# Mutational analysis of a minibinder against an Enterobacteriaceae outer membrane protein

The target is an outer membrane protein from Enterobacteriaceae.

Target sequence: MKTVNTLAIAAVEVQSTPAGQHKVGTISASAGTNLGSLEDQLAQKADEMGATSYRITSVTGPNTLHGTAVIYK

Starting binder sequence: SSEEEARKELKKYLKELKKYIKKAEKKNPDFADKKGVYEQVAKILESILKNGTGEQIMNNVEAAAKYVKRIKALIS

The two are predicted to dock like this:
Amino acid sequence: MKTVNTLAIAAVEVQSTPAGQHKVGTISASAGTNLGSLEDQLAQKADEMGATSYRITSVTGPNTLHGTAVIYK
Amino acid sequence: SSEEEARKELKKYLKELKKYIKKAEKKNPDFADKKGVYEQVAKILESILKNGTGEQIMNNVEAAAKYVKRIKALIS
């Protein structure tokens, strides 16, 4: 976590609800066959929505990757 | 060589991922909610190894390593 709290912070991937944060929504993304691209798209969407963190809840494929995540603030 | 090394690395990470899914099931009662994601990632990586181009394999090695790191954190 960066020390500057007024700048946009890239949303961080987490494995469970982070302490001191709450669910603010869900997001989804699609990518080709690249898991890294799917991860980047989910992170970008979480960041655009102002989330501090996101937790991936589903991944499907393999022909076209689809993922969903819960976002937190 | 880059493609041959990537294929070996992806195979290694896939084996580790499957192993750690079994460990997490036994050690972490909260893993049930996450198991589906990790199992689907393992299936996707296996399909890329079987059916993917060398480029697709190379492009997914880093992601595979990330998922291994993530699941290891759930056990510790």
């Amino acid at each position: 976590m960066k020390t500057v709290n007024t700048l946009a912070i890239a949303a961080v991937e987490v494995q469970s609800t982070p302490a001191g944060q709450h669910k603010v929504g869900t997001i989804s993304a699609s990518a080709g066959t690249n898991l890294g691209s799917l991860e980047d798209q989910l992170a970008q969407k979480a960041d655009e929505m102002g989330a501090t963190s996101y937790r991936i809840t589903s991944v499907t494929g393999p022909n076209t990757l689809h993922g969903t995540a819960v976002i937190y603030k | 060589s880059s493609e041959e090394e990537a294929r070996k690395e992806l195979k290694k990470y896939l084996k580790e991922l499957k192993k750690y899914i079994k460990k997490a099931e036994k050690k972490n009662p909260d893993f049930a909610d996450k198991k589906g994601v990790y199992e689907q990632v393992a299936k996707i990586l296996e399909s890329i190894l079987k059916n993917g181009t060398g480029e697709q394999i190379m492009n997914n090695v880093e992601a595979a390593a990330k998922y291994v790191k993530r699941i290891k954190a759930l056990i510790s």

All structures and effects on binding described here are computational predictions, not measurements.

## 1. N59D

Asn59, in binder helix 3, only grazes target Asn34. The prediction is that N59D leaves affinity for the target higher. Asp59 makes the same marginal contact, so the contacts do not explain the gain, although the added negative charge may play a part. This mutant becomes the parent sequence.

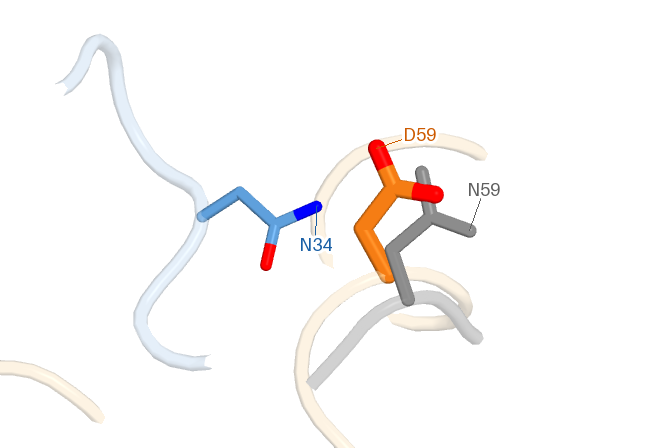
N59D beside target Asn34, with the old side chain in gray, the new one in orange and the target in blue. In every panel, a dashed line is a polar contact in that particular model; the text counts only contacts that most of the models share.

## 2. L74S

Leu74, near the end of binder helix 3, rests against target Gln15. The binder with L74S is expected to bind about as avidly as the parent sequence. Ser74 scarcely reaches Gln15, but binder Lys34 gains a salt bridge to target Glu13 and a hydrogen bond to the target Ile56 backbone, which may compensate. Leu74 is retained.

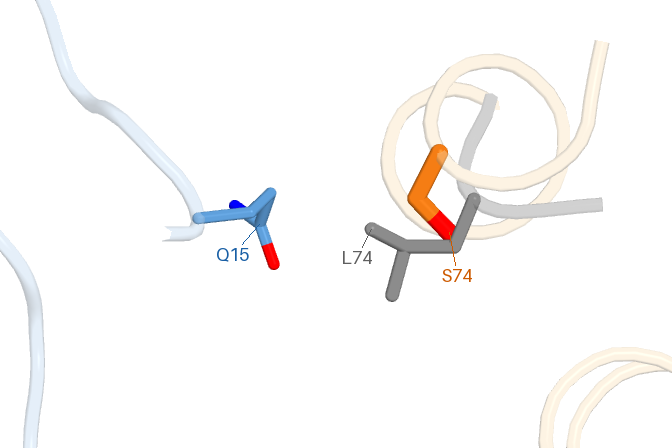
L74S and target Gln15.

## 3. S47P

Ser47, in binder helix 2, lies against target Pro62. The predicted consequence of S47P for complex formation is a large loss. Pro47 holds no stable target contact, while binder Val41 loses target Val59 and binder Ile44 loses Pro62. Proline lacks the backbone amide hydrogen used in helical hydrogen bonding and probably distorts this stretch of the binding face. The mutation is dropped.

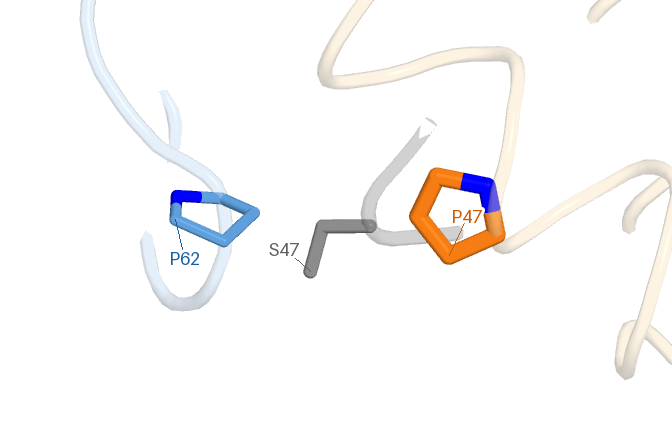
S47P and target Pro62.

## 4. I48W

Ile48, in binder helix 2, makes only glancing contact with target Thr33. I48W is predicted to help binding. Trp48 lies against target Thr33, Leu35, Pro62 and Leu65, suggesting that the indole covers a largely nonpolar patch beyond the reach of isoleucine.

Nearby contacts also shift. Binder Val37 trades target Ile56 for Ser58, and binder Leu45 draws away from Leu35. Binder Gln40 now meets Ser58 and hydrogen-bonds to the target Val59 backbone. I48W joins N59D in the parent sequence.

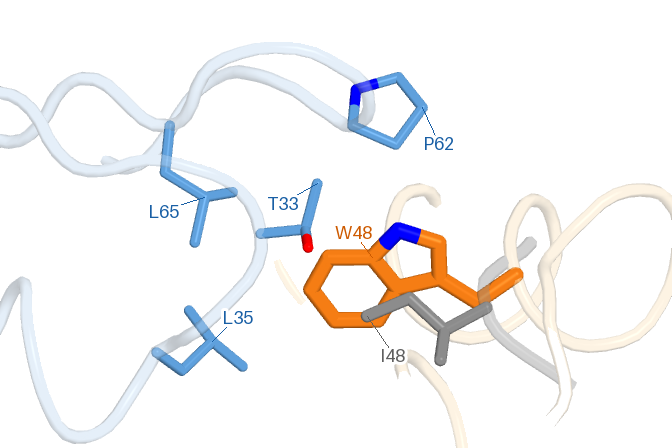
I48W with target Thr33, Leu35, Pro62 and Leu65.

## 5. Y67W

Tyr67, in binder helix 3, leans on target Glu39 and hydrogen-bonds to it. What Y67W does to modelled binding is improve it greatly. Trp67 keeps a hydrogen bond to Glu39 and now packs against target Ile56 and Val59. The indole probably suits this site because it offers both a donor for the carboxylate and a broad nonpolar face for the strand residues. The mutation is carried forward.

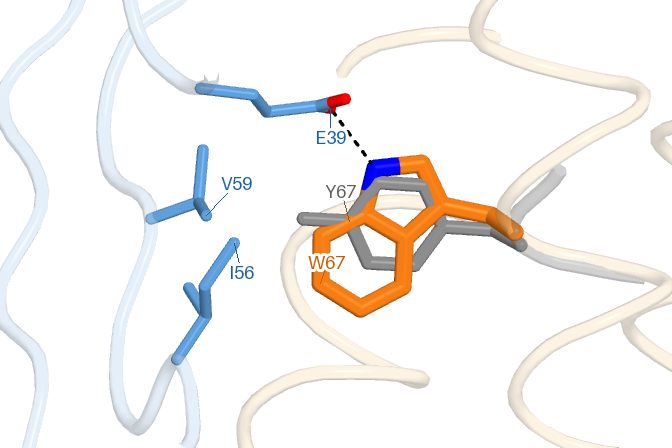
Y67W with target Glu39, Ile56 and Val59.

## 6. W67T

Binder Trp67 spans target Glu39, Ile56 and Val59. It would seem that W67T leaves predicted affinity far lower. Thr67 makes no lasting contact with the target. Although it can donate a hydrogen bond, it is apparently too short to reach either the carboxylate or the hydrophobic pair. Trp67 stays.

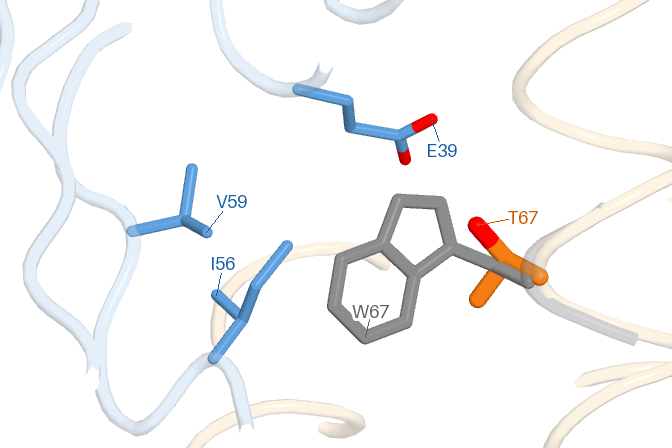
W67T with target Glu39, Ile56 and Val59.

## 7. N60D

Asn60, in binder helix 3, hydrogen-bonds to the target backbone at Thr33 and Leu35. The N60D mutant is expected to bind much less avidly than the parent sequence. Asp60 sits against target Asn34 and Leu35 and keeps the Leu35 backbone bond, but loses the one to Thr33. Aspartate lacks the amide donor of asparagine, and placing its charge near a backbone carbonyl is likely costly. The mutation is not kept.

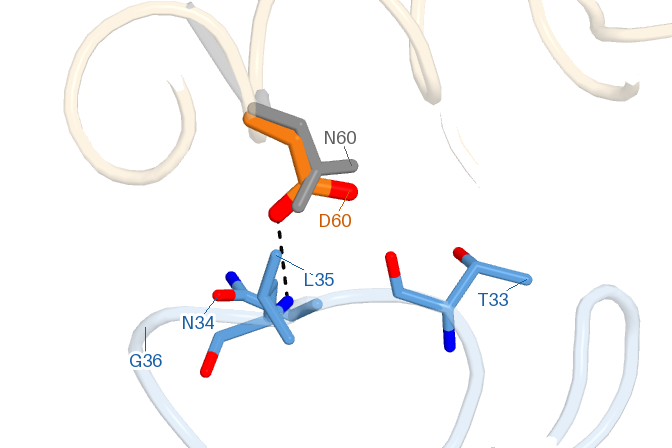
N60D with target Thr33, Asn34, Leu35 and Gly36.

## 8. N60Q

N60Q lengthens the binder amide that bridges the backbone of target Thr33 and Leu35. The computed consequence for complex formation is a loss. Gln60 bonds to both residues, but binder Gln56 no longer rests on Thr33. The extra methylene may strain the local fit or make the side chain costlier to hold in place. Asn60 is retained.

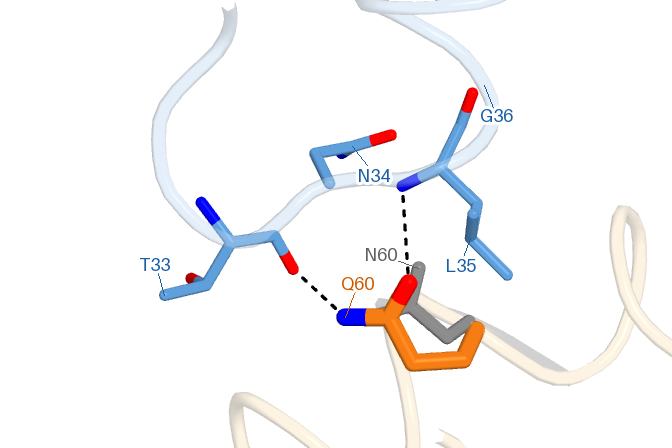
N60Q beside the target segment from Thr33 to Gly36.

## 9. K66R

Lys66, in binder helix 3, just brushes target Glu39. K66R does not appreciably change predicted binding. Arg66 forms a salt bridge with Glu39, but that carboxylate already engages binder Trp67 and Arg70, so another partner may add little. The parent sequence is unchanged.

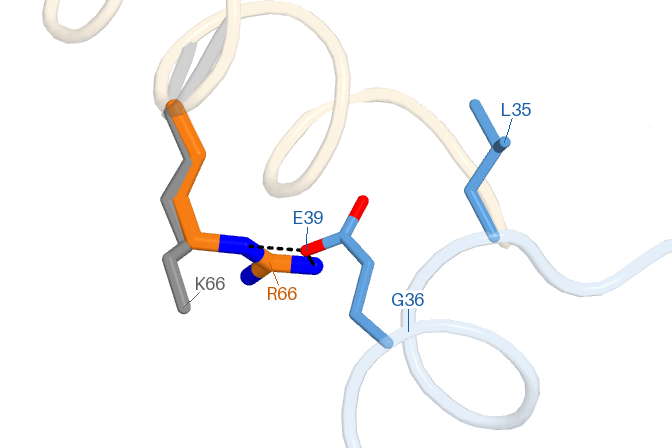
K66R with target Leu35, Gly36 and Glu39.

## 10. K34N

Lys34, in binder helix 2, lies along target loop residues Gln15 and Ser16. Relative to the parent sequence, K34N reduces modelled binding. Asn34 only skims target Gln15 and Arg55. The shorter side chain probably cannot cover the loop, and removing a positive charge near target Glu13 may add to the cost. Lys34 stays.

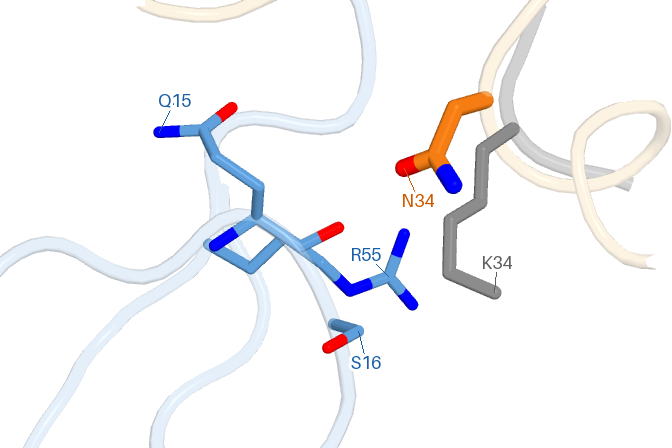
K34N with target Gln15, Ser16 and Arg55.

## 11. R70K

Arg70, in binder helix 3, lies against target Glu13 and Gln15 and forms salt bridges with Glu13 and Glu39. R70K seems to leave computed affinity about where it was. Lys70 preserves all these interactions, and binder Trp67 gains packing against Glu39. A long, positively charged side chain appears sufficient, with no special need for the guanidinium group. Arg70 is retained.

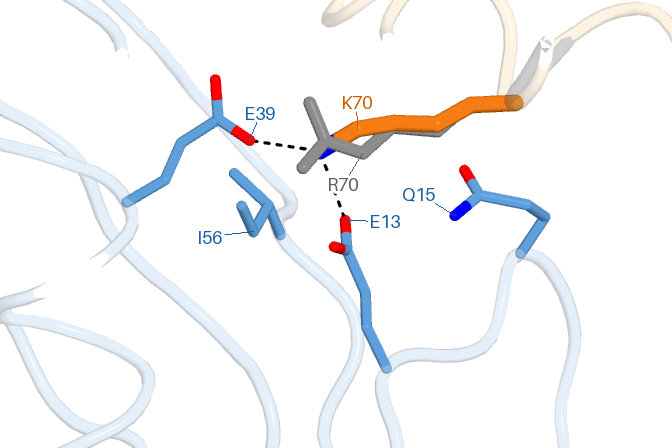
R70K with target Glu13, Gln15, Glu39 and Ile56.

## 12. W67V

W67V replaces the binder indole that bonds to target Glu39 and covers Ile56 and Val59. This mutant is expected to bind far less avidly than the parent sequence. Val67 has no persistent target contact, and binder Val37 loses target Ser58. Together with W67T, this suggests that a small side chain cannot span the gap, whether polar or hydrophobic. The mutation is discarded.

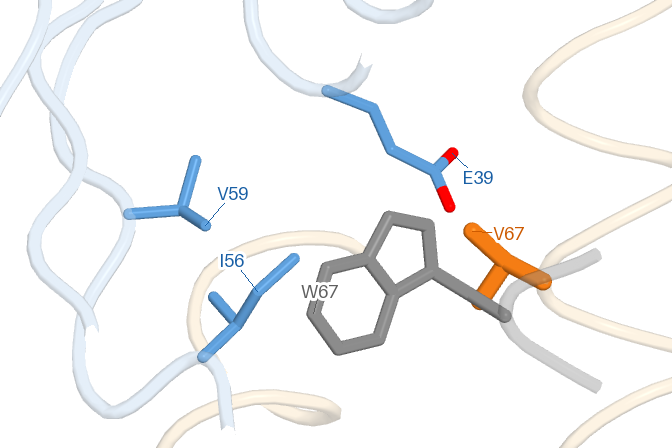
W67V with target Glu39, Ile56 and Val59.

## 13. Q40K

Gln40, in binder helix 2, contacts target Ser58 and Val59 and hydrogen-bonds to the Val59 backbone. For predicted complex formation, Q40K makes essentially no difference. Lys40 only grazes target Val59, Thr60 and Gly61, and binder Lys34 loses its packing against target Gln15. The glutamine hydrogen bond may be worth little more than the bond to water it replaces. Gln40 remains.

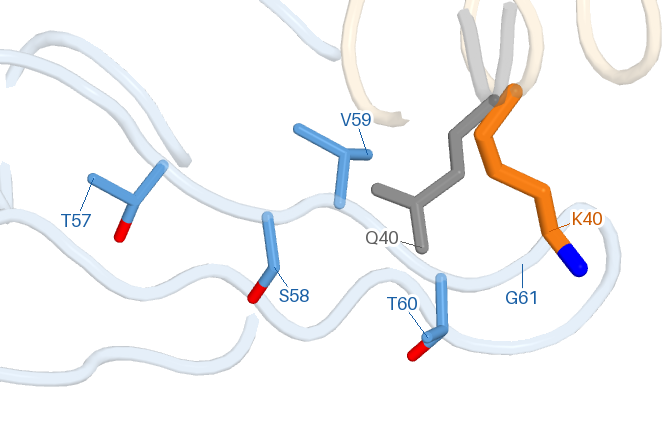
Q40K beside the target segment from Thr57 to Gly61.

## 14. L45Q

Leu45, in binder helix 2, is in marginal contact with target Leu35. L45Q is not predicted to change binding noticeably. Gln45 has no stable partner on the target, while binder Trp48 and Trp67 lose packing against target Leu35 and Val59, respectively. Position 45 appears peripheral in this parent sequence, which keeps Leu45.

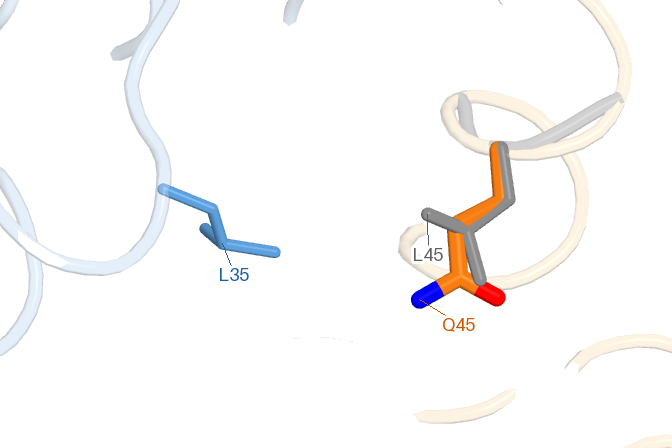
L45Q and target Leu35.

## 15. I44L

Ile44, in binder helix 2, nestles among target Val59, Thr60, Gly61, Pro62 and Leu65. What I44L does to modelled binding is essentially nothing. Leu44 keeps all of these but Thr60, although binder Val41 and Trp67 lose Val59 and binder Trp48 loses target Leu35. An aliphatic side chain of equal size seems to serve about as well, despite this repacking. Ile44 is retained.

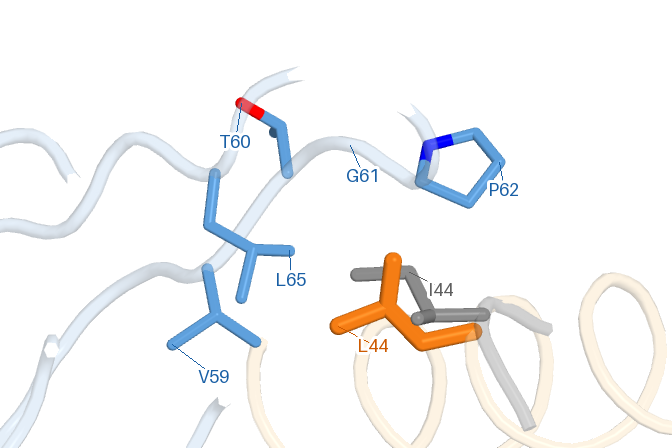
I44L with target Val59, Thr60, Gly61, Pro62 and Leu65.

## 16. D59S

Binder Asp59 lightly touches target Asn34. It would seem that D59S leaves predicted affinity roughly unchanged. Ser59 brushes target Thr33 and Asn34. Because a neutral residue does as well here, negative charge alone is a doubtful explanation for the earlier gain from N59D. Asp59 stays.

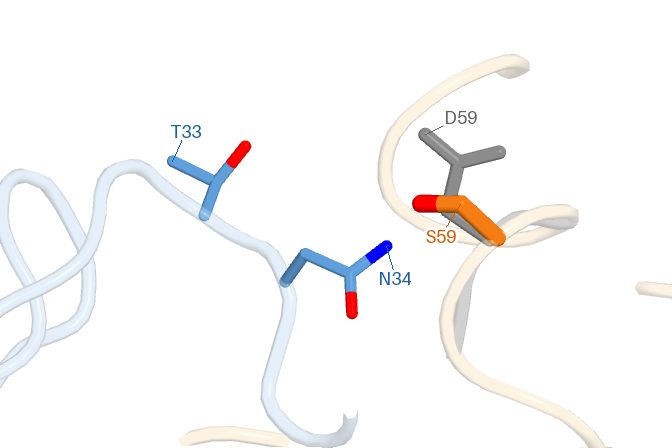
D59S with target Thr33 and Asn34.

## 17. S47D

Binder Ser47 rests on target Pro62. The S47D mutant is expected to bind about as avidly as the parent sequence. Asp47 keeps the Pro62 contact, supporting the inference that the S47P penalty arises from the backbone effects of proline and not from a need for serine. The mutation is not adopted.

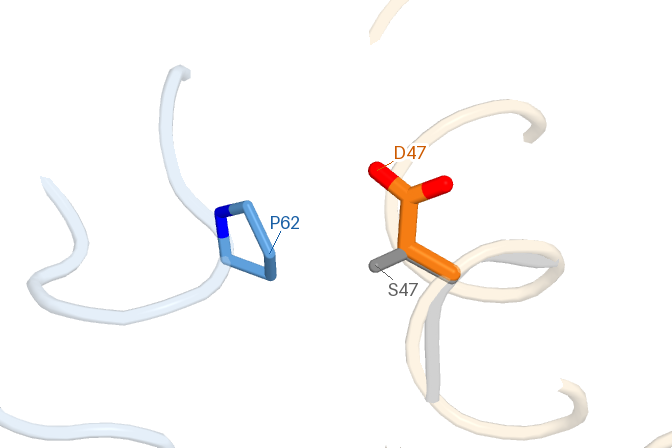
S47D and target Pro62.

## 18. N60G

N60G removes the binder side chain that hydrogen-bonds to the backbone of target Thr33 and Leu35. Its predicted consequence for complex formation is a loss. Gly60 makes no sustained target contact, and binder Trp67 loses target Val59. Binder Trp48 exchanges packing against target Pro62 for a hydrogen bond to its backbone.

Binder Asp59 gains a hydrogen bond to target Asn34, and binder Lys66 a salt bridge to target Glu39. These apparently do not make up for the missing amide, and glycine may also destabilize the helix. Asn60 is retained.

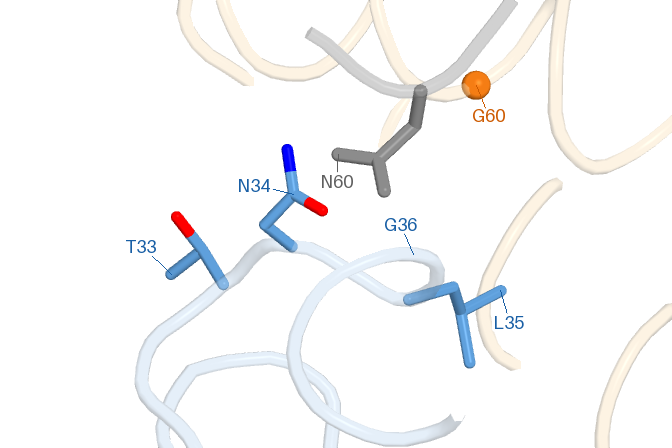
N60G with target Thr33, Asn34, Leu35 and Gly36.

## Final design and target preferences

The best design carries N59D, I48W and Y67W. It is predicted to bind far better than the starting binder, and its interface is modelled with confidence.

Final binder sequence: SSEEEARKELKKYLKELKKYIKKAEKKNPDFADKKGVYEQVAKILESWLKNGTGEQIMDNVEAAAKWVKRIKALIS

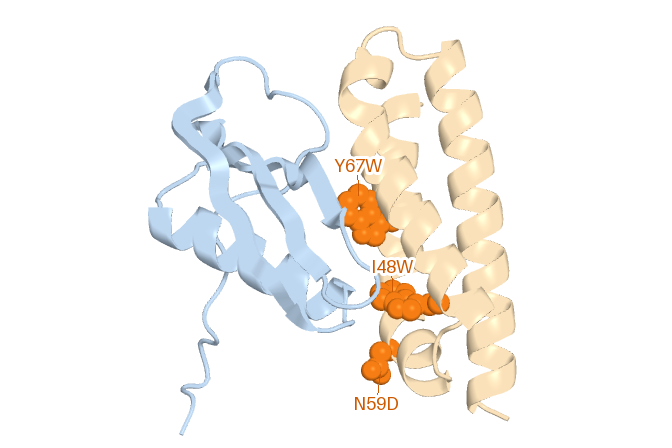
The final complex, with the target in pale blue, the binder in pale orange and the side chains from N59D, I48W and Y67W as orange spheres.

The predictions favor large aromatic side chains at two binder positions. Trp67 covers target Ile56 and Val59 while bonding to Glu39, and Trp48 covers target Thr33, Leu35, Pro62 and Leu65. At binder position 60, they favor the short neutral amide of asparagine for pairing with the target backbone. Lysine is preferred to asparagine at binder position 34, beside target Gln15 and Ser16.

Elsewhere on the binder, isoleucine or leucine suits position 44, and arginine or lysine at position 70 pairs with target Glu13 and Glu39. Binder positions 40, 45, 66 and 74 tolerate the substitutions tried without predicted benefit, and position 59 accepts aspartate or serine. The predictions argue against small residues at position 67, proline at position 47, and aspartate, glutamine or glycine at position 60.